A pocket lined mostly with aromatic and aliphatic side chains, with a few polar groups among them, poses a double problem: a binder has to match its greasy contours without leaving charges or hydrogen-bonding groups stranded. Such was the site on this target, a bacterial coenzyme Q-binding protein COQ10 START domain-containing protein. All structures and binding outcomes here were computed, not measured.

Target sequence: MKVYELNVTHQIDAPLDKVFDFFSKPENLSEITPAKLGFNILTPSPIKMEKGTLIDYTIKLAGIPLRWRSLITEYDPPKKFVDEQLNGPYSYWHHTHSFRAVNSGVEMNDVVRYAIPMGIIGRFMHAIWIKRDLNKIFNHRKQVIDNLLAAENK

Starting minibinder, 68 residues: MTLEEAKKIVADKLDESPQAVWEVAIIGGGVVYEYEETGSEEEDAREVAEFFKEFVEDFELLMSNPPF

A model of the two together, with the target as the first chain:
Amino acid sequence: MKVYELNVTHQIDAPLDKVFDFFSKPENLSEITPAKLGFNILTPSPIKMEKGTLIDYTIKLAGIPLRWRSLITEYDPPKKFVDEQLNGPYSYWHHTHSFRAVNSGVEMNDVVRYAIPMGIIGRFMHAIWIKRDLNKIFNHRKQVIDNLLAAENK
Amino acid sequence: MTLEEAKKIVADKLDESPQAVWEVAIIGGGVVYEYEETGSEEEDAREVAEFFKEFVEDFELLMSNPPF
């Protein structure tokens, strides 16, 4: 299993406690998530954020809803929280959200470690078989047309 | 087209982008969605291509904007 890492840093011009409070409330995250992803929280609001909190939600990829269950494994306001996937589209998902005060506001750092499920390769191999069947259809269709043309030339 | 030619087309697409491997992997591992044949080879091929393209775009959007 290969583990990948994303590491993103950016600054927000606002007080530390306000920035942490905004990003540590799942309800706020739905407002800044692109609408096409269909982010929809299933856990009833309001959600109390603490170590051990479970959050169930869905996202959409190509119109298909995928269920995701996240566990908050660390919660250290206003500096840090960590979410991990218990169930969802990844084989492994671990996201550290870090916040620190800087001269011009808050430096926010996001470190995501994740792994891609191997079962998707099997689905990809199935897609190859679909194209193989399409080729058989094209070959059959060509034979039908050739036979029709031959009959007309009689 | 032969099976080997179809395999090559798919392999070439996988080499173009690691995200393409991931998008196909998500379909196989987390999605219970199967195309139904429409009776037209061209329409079925177009639907598969459009689904794959949209899946690629949405996955890239997700990775740039993870909800958490």
């Amino acid at each position: 299993m290969k583990v990948y890492e994303l590491n993103v840093t950016h600054q927000i011009d606002a007080p530390l406690d306000k920035v942490f409070d905004f990003f540590s409330k799942p309800e706020n995250l739905s407002e800044i998530t692109p609408a096409k992803l269909g982010f929809n929280i299933l856990t009833p609001s309001p959600i109390k954020m603490e170590k051990g909190t479970l959050i169930d939600y869905t996202i959409k990829l190509a119109g298909i809803p995928l269920r995701w269950r996240s566990l908050i494994t660390e919660y250290d306001p206003p500096k840090k929280f960590v979410d991990e996937q218990l169930n969802g589209p990844y084989s492994y998902w671990h996201h550290t959200h870090s916040f620190r005060a800087v001269n011009s506001g808050v430096e926010m750092n996001d470190v995501v470690r994740y792994a891609i499920p191997m079962g998707i390769i099997g689905r990809f191999m199935h897609a190859i078989w679909i194209k193989r069947d399409l080729n058989k259809i094209f070959n059959h269709r060509k034979q039908v047309i050739d036979n029709l043309l031959a009959a007309e030339n009689k | 087209m032969t099976l080997e030619e179809a395999k090559k087309i798919v392999a070439d697409k996988l080499d173009e982008s690691p995200q393409a491997v991931w998008e196909v992997a998500i379909i196989g591992g987390g999605v219970v969605y199967e195309y139904e044949e429409t009776g037209s080879e061209e329409e079925d091929a177009r639907e598969v291509a459009e689904f794959f393209k949209e899946f690629v775009e949405d996955f890239e959007l997700l990775m740039s904007n993870p909800p958490f």

The starting binder had three helices and a short tail. From its third helix, Phe51 and Phe55 lay along the target's Leu61–Ile64 stretch, while Glu54 and Asp58 formed salt bridges with target Lys36. The tail ended in Phe68, which sat among target Pro26, Leu29, Phe39, Ile55, Tyr57 and Asp83, its backbone hydrogen-bonded to His95 and His97. A script chose the mutations, all in the binder, and each candidate was built on and compared with the running best, initially this design.

With A45I+D58R+L61I, computed binding went down. The model could not place this candidate reliably, so only the old contacts offered clues. Binder Asp58 had paired with target Lys36 and hydrogen-bonded to the backbone of Ala62; arginine would bring like charges together. Binder Leu61 had rested against target Pro34 and Leu37, while Ala45 had no lasting contact.

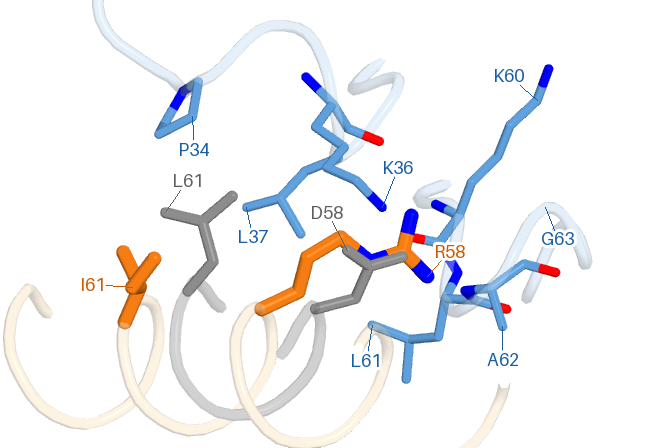
D58R and L61I laid onto the earlier design's pose near target Pro34, Lys36, Leu37 and Ala62, with old side chains gray, new ones orange and target residues blue. Each close-up shows one of several predicted models, with close polar atoms joined by dashes; the text goes by what most predictions agree on, which may be fewer bonds.

The candidate L3I+E34Y+E42P+F68W was predicted to bind more weakly and had no dependable pose. Of the binder residues replaced, only Phe68 had held steady contacts. Tryptophan's larger ring may have crowded that pocket, though the other mutations could have disturbed the binder's own fold.

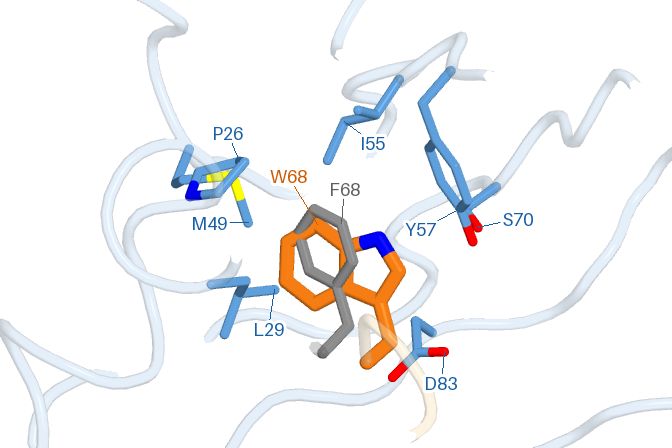
F68W with target Pro26, Leu29, Ile55, Tyr57 and Asp83.

I26T+F51L+D58R was less likely to bind, by the model, and its position on the target was uncertain. Besides reversing the charge facing target Lys36 again, it removed the binder's Phe51 ring from Ala62 and Ile64, where leucine would offer less surface. Binder Ile26 had made no steady contact.

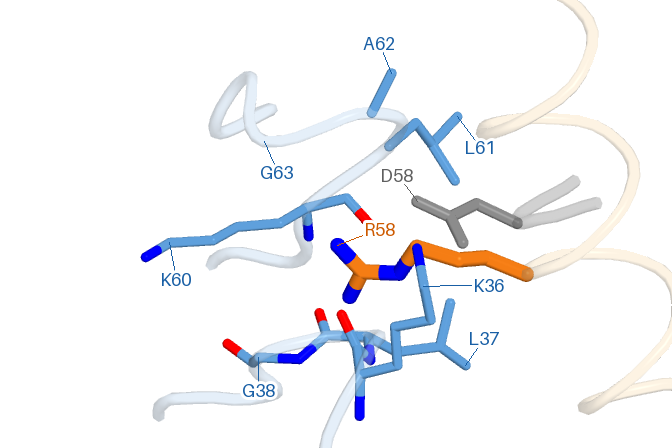
D58R laid onto the earlier design's pose, with target Lys36, Leu37, Leu61 and Ala62.

Computed binding also went down for M1S+T2Q+I26P+F68Y, with no trustworthy complex to inspect. Tyrosine would add a hydroxyl to the largely nonpolar surroundings of binder Phe68. The other positions had lacked stable contacts, but proline at binder position 26 could have broken the second helix.

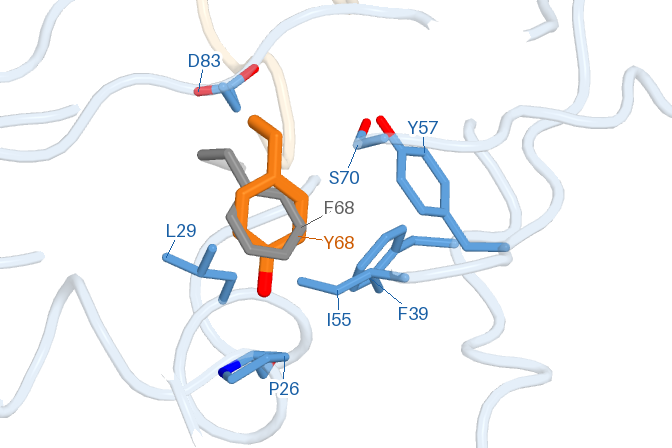
F68Y with target Pro26, Leu29, Phe39, Ile55, Tyr57 and Asp83.

L14I+L61Q+F68V was predicted to bind more weakly, and the model settled on no clear arrangement. Glutamine would set a polar amide where binder Leu61 had met target Pro34 and Leu37, and valine would probably leave much of the terminal pocket empty. Binder Leu14 had not been part of the interface.

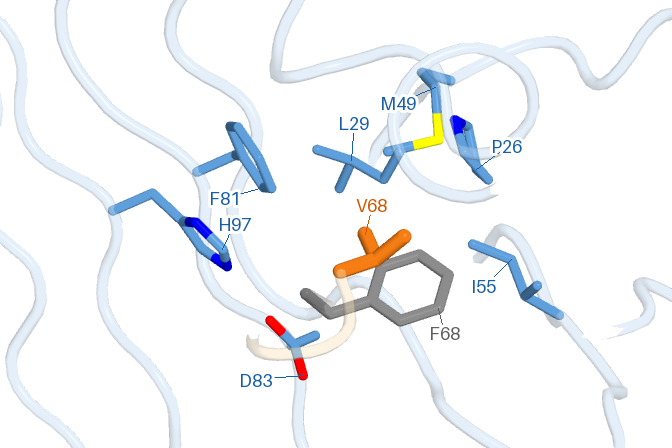
V68 from the F68V mutation, with target Pro26, Leu29, Ile55, Asp83 and His97.

By the model, K8R+A25T+E34D+D58N was less likely to bind. Its pose was unreliable. Asparagine keeps the shape of binder Asp58 but cannot form its salt bridge with target Lys36, which suggested that charge mattered there. Of the other binder residues, only Ala25 had even grazed the target, at Ile121.

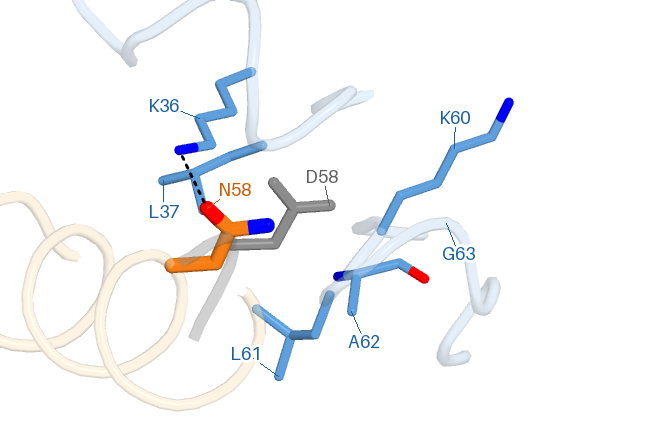
D58N with target Lys36, Leu37, Leu61 and Ala62.

V10L+G28W+G29W+D58S sent computed binding down and left the docking unresolved. Serine would be shorter than binder Asp58 and offer no charge to target Lys36. The remaining positions had no steady contacts, although putting tryptophans in place of neighboring glycines might have strained the binder's helical packing.

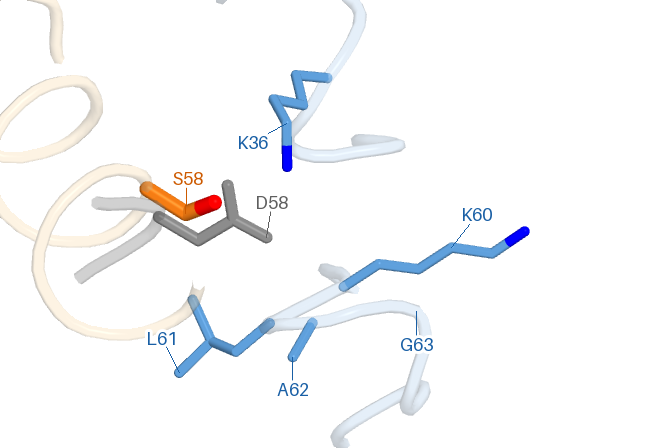
D58S laid onto the earlier design's pose, with target Lys36, Lys60, Leu61 and Ala62.

The model expected L3D+W22Y+V24W+F68W to bind more weakly and could not position it with confidence. Binder Leu3 and Trp22 had made no lasting contact, and Val24 had only brushed target Ile120. Tryptophan at the terminus again may have been too bulky, but it came with substantial changes elsewhere.

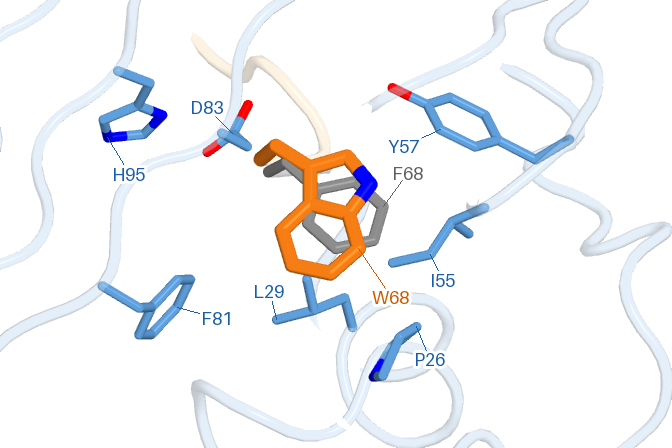
F68W with target Pro26, Leu29, Ile55, Tyr57, Asp83 and His95.

For G29F+F51M+L61W+N65F, computed binding went down, again without a credible pose. Binder Leu61 and Asn65 had both leaned on target Pro34, and large rings at both positions might have competed for room. Methionine also replaced the flat ring of binder Phe51 with a flexible chain, while Gly29 had no contact to lose.

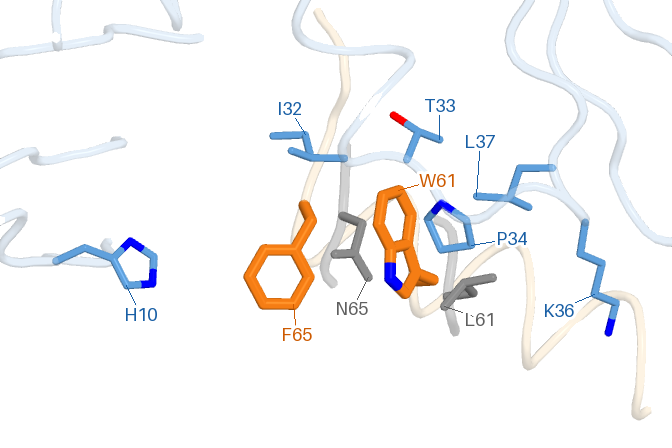
L61W and N65F with target Thr33, Pro34, Lys36 and Leu37.

L14R+G28D+E42N+L61A came out less likely to bind, by the model, with its placement in doubt. Binder Leu61 was the only replaced residue in steady contact, and alanine would hardly reach target Pro34 and Leu37. The new charges in the first and second helices could also have contributed.

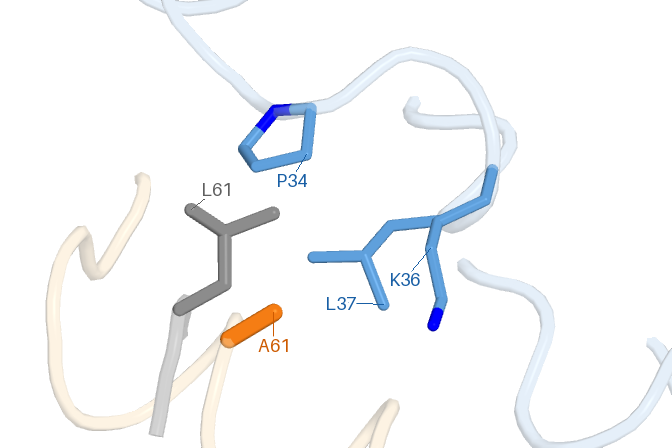
L61A with target Pro34, Lys36 and Leu37.

Weaker binding was predicted for V10A+E34K+D58Q+L62I, which yielded no convincing complex. Glutamine, like every earlier replacement for binder Asp58, removed the negative charge beside target Lys36. Binder Leu62 had nestled against target Leu37, Leu61 and Trp68, where isoleucine's branching near the backbone might have fitted less well. The other mutations lay outside the interface.

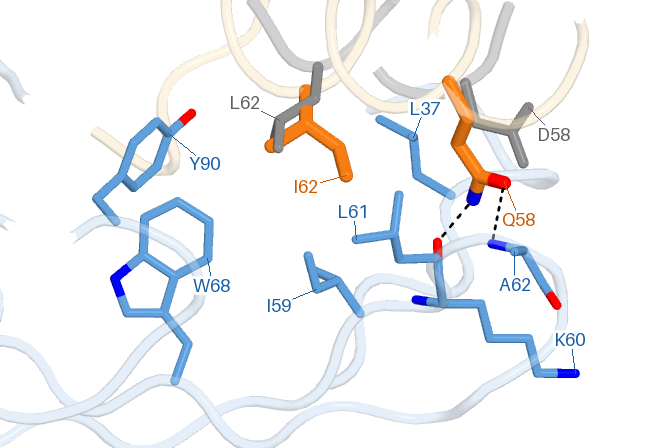
L62I and D58Q with target Leu37, Ile59, Leu61, Ala62 and Trp68.

With E42R+F55Y+L61V+P66L, computed binding went down and no firm pose emerged. Binder Phe55 had covered target Leu61 and Ala62, and binder Pro66 had lain against target Trp93. An added hydroxyl, a less rigid tail or the shorter reach of valine at binder position 61 could each have been costly. Binder Glu42 had no steady partner on the target.

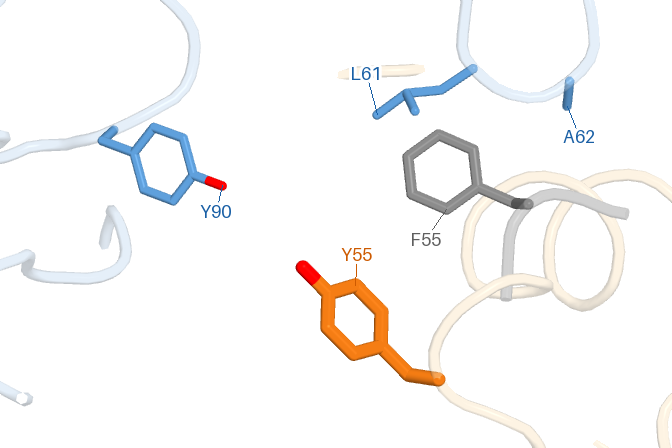
F55Y laid onto the earlier design's pose, with target Leu61, Ala62 and Tyr90.

V10N+F59Y+F68Y was predicted to bind more weakly, and the model remained unsure where it sat. Binder Val10 had no stable contact, and Phe59 had only skimmed target Leu61 and Tyr90. The terminal tyrosine again raised the possibility of a poorly accommodated hydroxyl, without being tested alone.

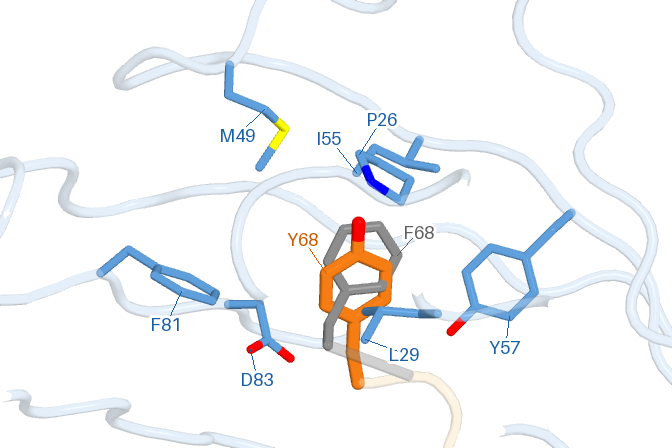
F68Y with target Pro26, Leu29, Ile55, Tyr57, Phe81 and Asp83.

D15E+E16K+E36Y made computed binding go up sharply and became the running best. None of these positions held a steady target contact before or after. Instead the pose shifted: binder Val10 reached target Ile64, Pro18 met Gly88 and Gln19 met Pro89, while binder Val31 left target Ile64 and Met63 left Tyr114. The mutations made the binder less negative and may have altered how its helices settled, but the contacts did not reveal which one mattered or why.

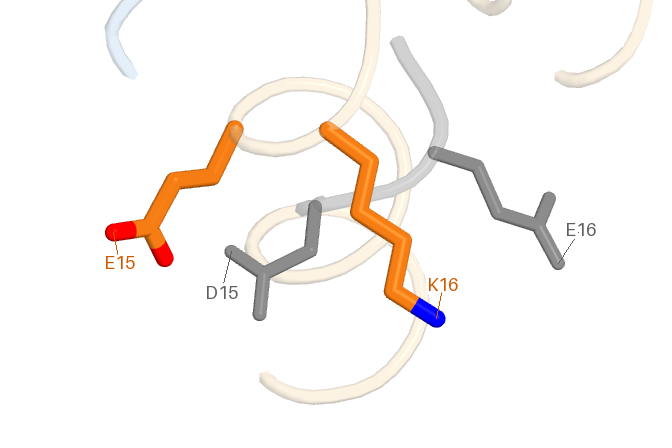
D15E and E16K, with the old binder laid onto the new pose and no target residue close enough to be drawn.

E23S+I26A+P67A was far less likely to bind, by the model, than this new running best, and could not be placed reliably. In the shifted pose, binder Glu23 had touched target Met118, and Ile26 had rested on Ile121 and Met125. Binder Pro67 had fitted among target Phe39, Tyr57, Ile59 and Trp68, with a backbone hydrogen bond to Arg141. Every replacement was smaller, so lost packing was a plausible cause.

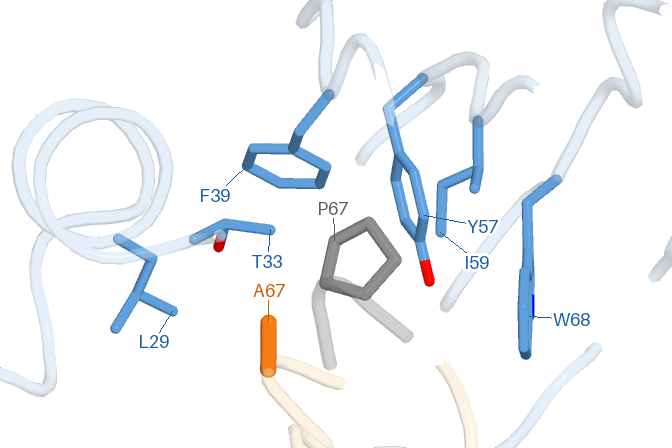
P67A with target Phe39, Tyr57, Ile59 and Trp68.

V10T+E37K+E42D+V56I was predicted to bind more tightly and was carried forward as the running best. Binder Ile56 reached target Trp129, with which valine had made no steady contact; its extra carbon plausibly helped it meet the broad indole surface. Binder Thr10 kept valine's contact with target Ile64, and positions 37 and 42 stayed out of the interface. Binder Lys7, Ala25 and Pro66 also gained contacts with target Ile64, Trp129 and Phe138, respectively. The improvement could not be assigned to any single mutation.

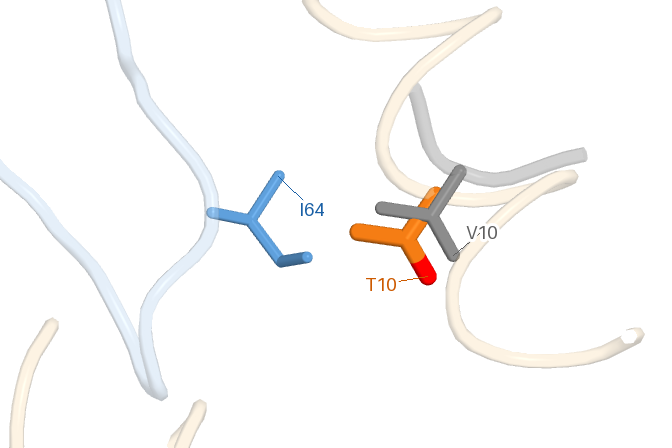
V10T beside target Ile64.

Computed binding went down steeply with T10W+W22M+F51M+F68I. Binder Trp22 had hydrogen-bonded to the backbone of target Pro89 and lain against Tyr90. Methionine, which has no side-chain NH, lost both interactions, although it picked up target Met118 and Met125. Binder Met51 kept target Ala62 but lost Ile64, which Trp10 only grazed. Binder Ile68 stayed in the pocket but no longer reached target Pro26.

Elsewhere, binder Pro67 gained target Trp68, but Lys7, Gln19 and Pro66 lost their contacts with target Ile64, Pro89 and Phe138. The interface appeared to have loosened in several places at once.

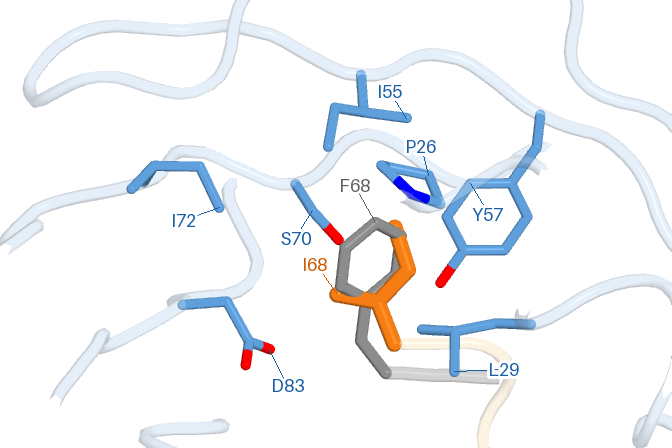
F68I with target Pro26, Leu29, Ile55, Tyr57 and Asp83.

E23L+E54D+M63Y+P67K was predicted to bind much more weakly and gave no dependable pose. Binder Pro67 had sat against target Phe39 and Tyr57, and lysine, like alanine before it, lacked its rigid ring while also adding a charge. Binder Met63 had fitted against target Trp129 and Ile130, where tyrosine might have been too stiff. Shortening binder Glu54 could have strained its salt bridge with target Lys36, whereas Glu23 had made only a glancing contact with Met118.

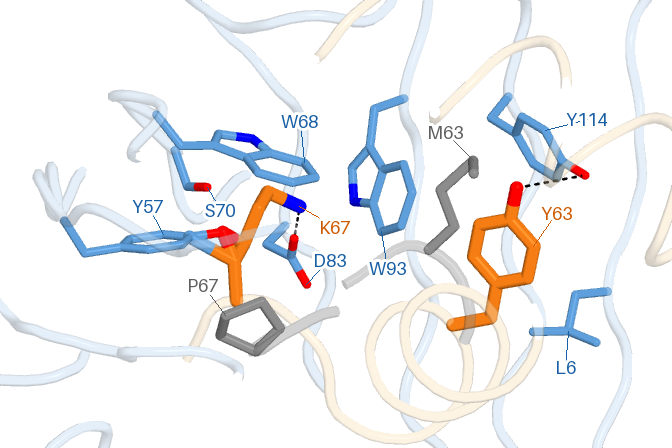
P67K and M63Y with target Tyr57, Trp68, Trp93 and Tyr114.

The best design overall carried V10T+D15E+E16K+E36Y+E37K+E42D+V56I. It had a confidently modelled interface and was predicted to bind far more tightly than the start.

Final sequence: MTLEEAKKITADKLEKSPQAVWEVAIIGGGVVYEYYKTGSEDEDAREVAEFFKEFIEDFELLMSNPPF

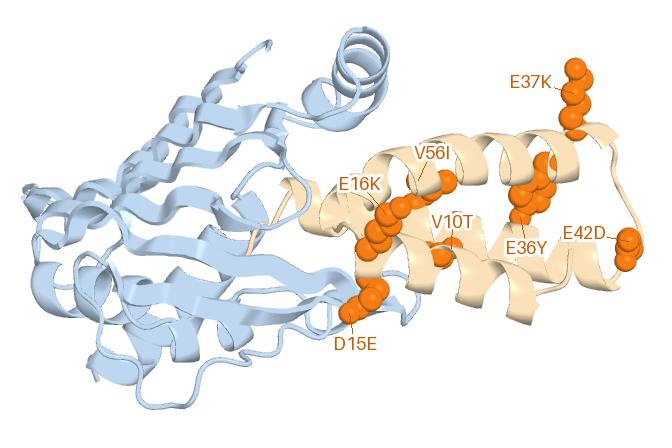
The final complex, with the target pale blue, the binder pale orange and side chains that differ from the start as orange spheres.

The predictions favored a binder that reached into the target's pocket with Pro66, Pro67 and a terminal Phe68, whose backbone hydrogen-bonded to target His95. Along the third helix, they favored acidic Glu54 and Asp58 facing target Lys36, phenylalanines at 51 and 55 over the target's Leu61–Ile64 stretch, and leucines at 61 and 62 beside target Leu37. Target Trp129 was met by nonpolar binder Ala25, Ile56 and Met63, with binder Glu60 hydrogen-bonding to it and pairing with target Arg132. On the second helix, binder Trp22 supplied both a broad ring and a hydrogen-bond donor near target Pro89 and Tyr90, while Ile26 covered target Met118 and Met125.

The predictions argued against removing the charge at binder position 58, replacing Pro67, or changing the size, shape or polarity of binder Leu61 and Phe68. Because mutations always came in groups, these were recurring patterns rather than isolated effects. The favored candidates left those residues intact and mostly changed positions outside the existing interface, gaining contacts from the binder's first two helices and around target Trp129.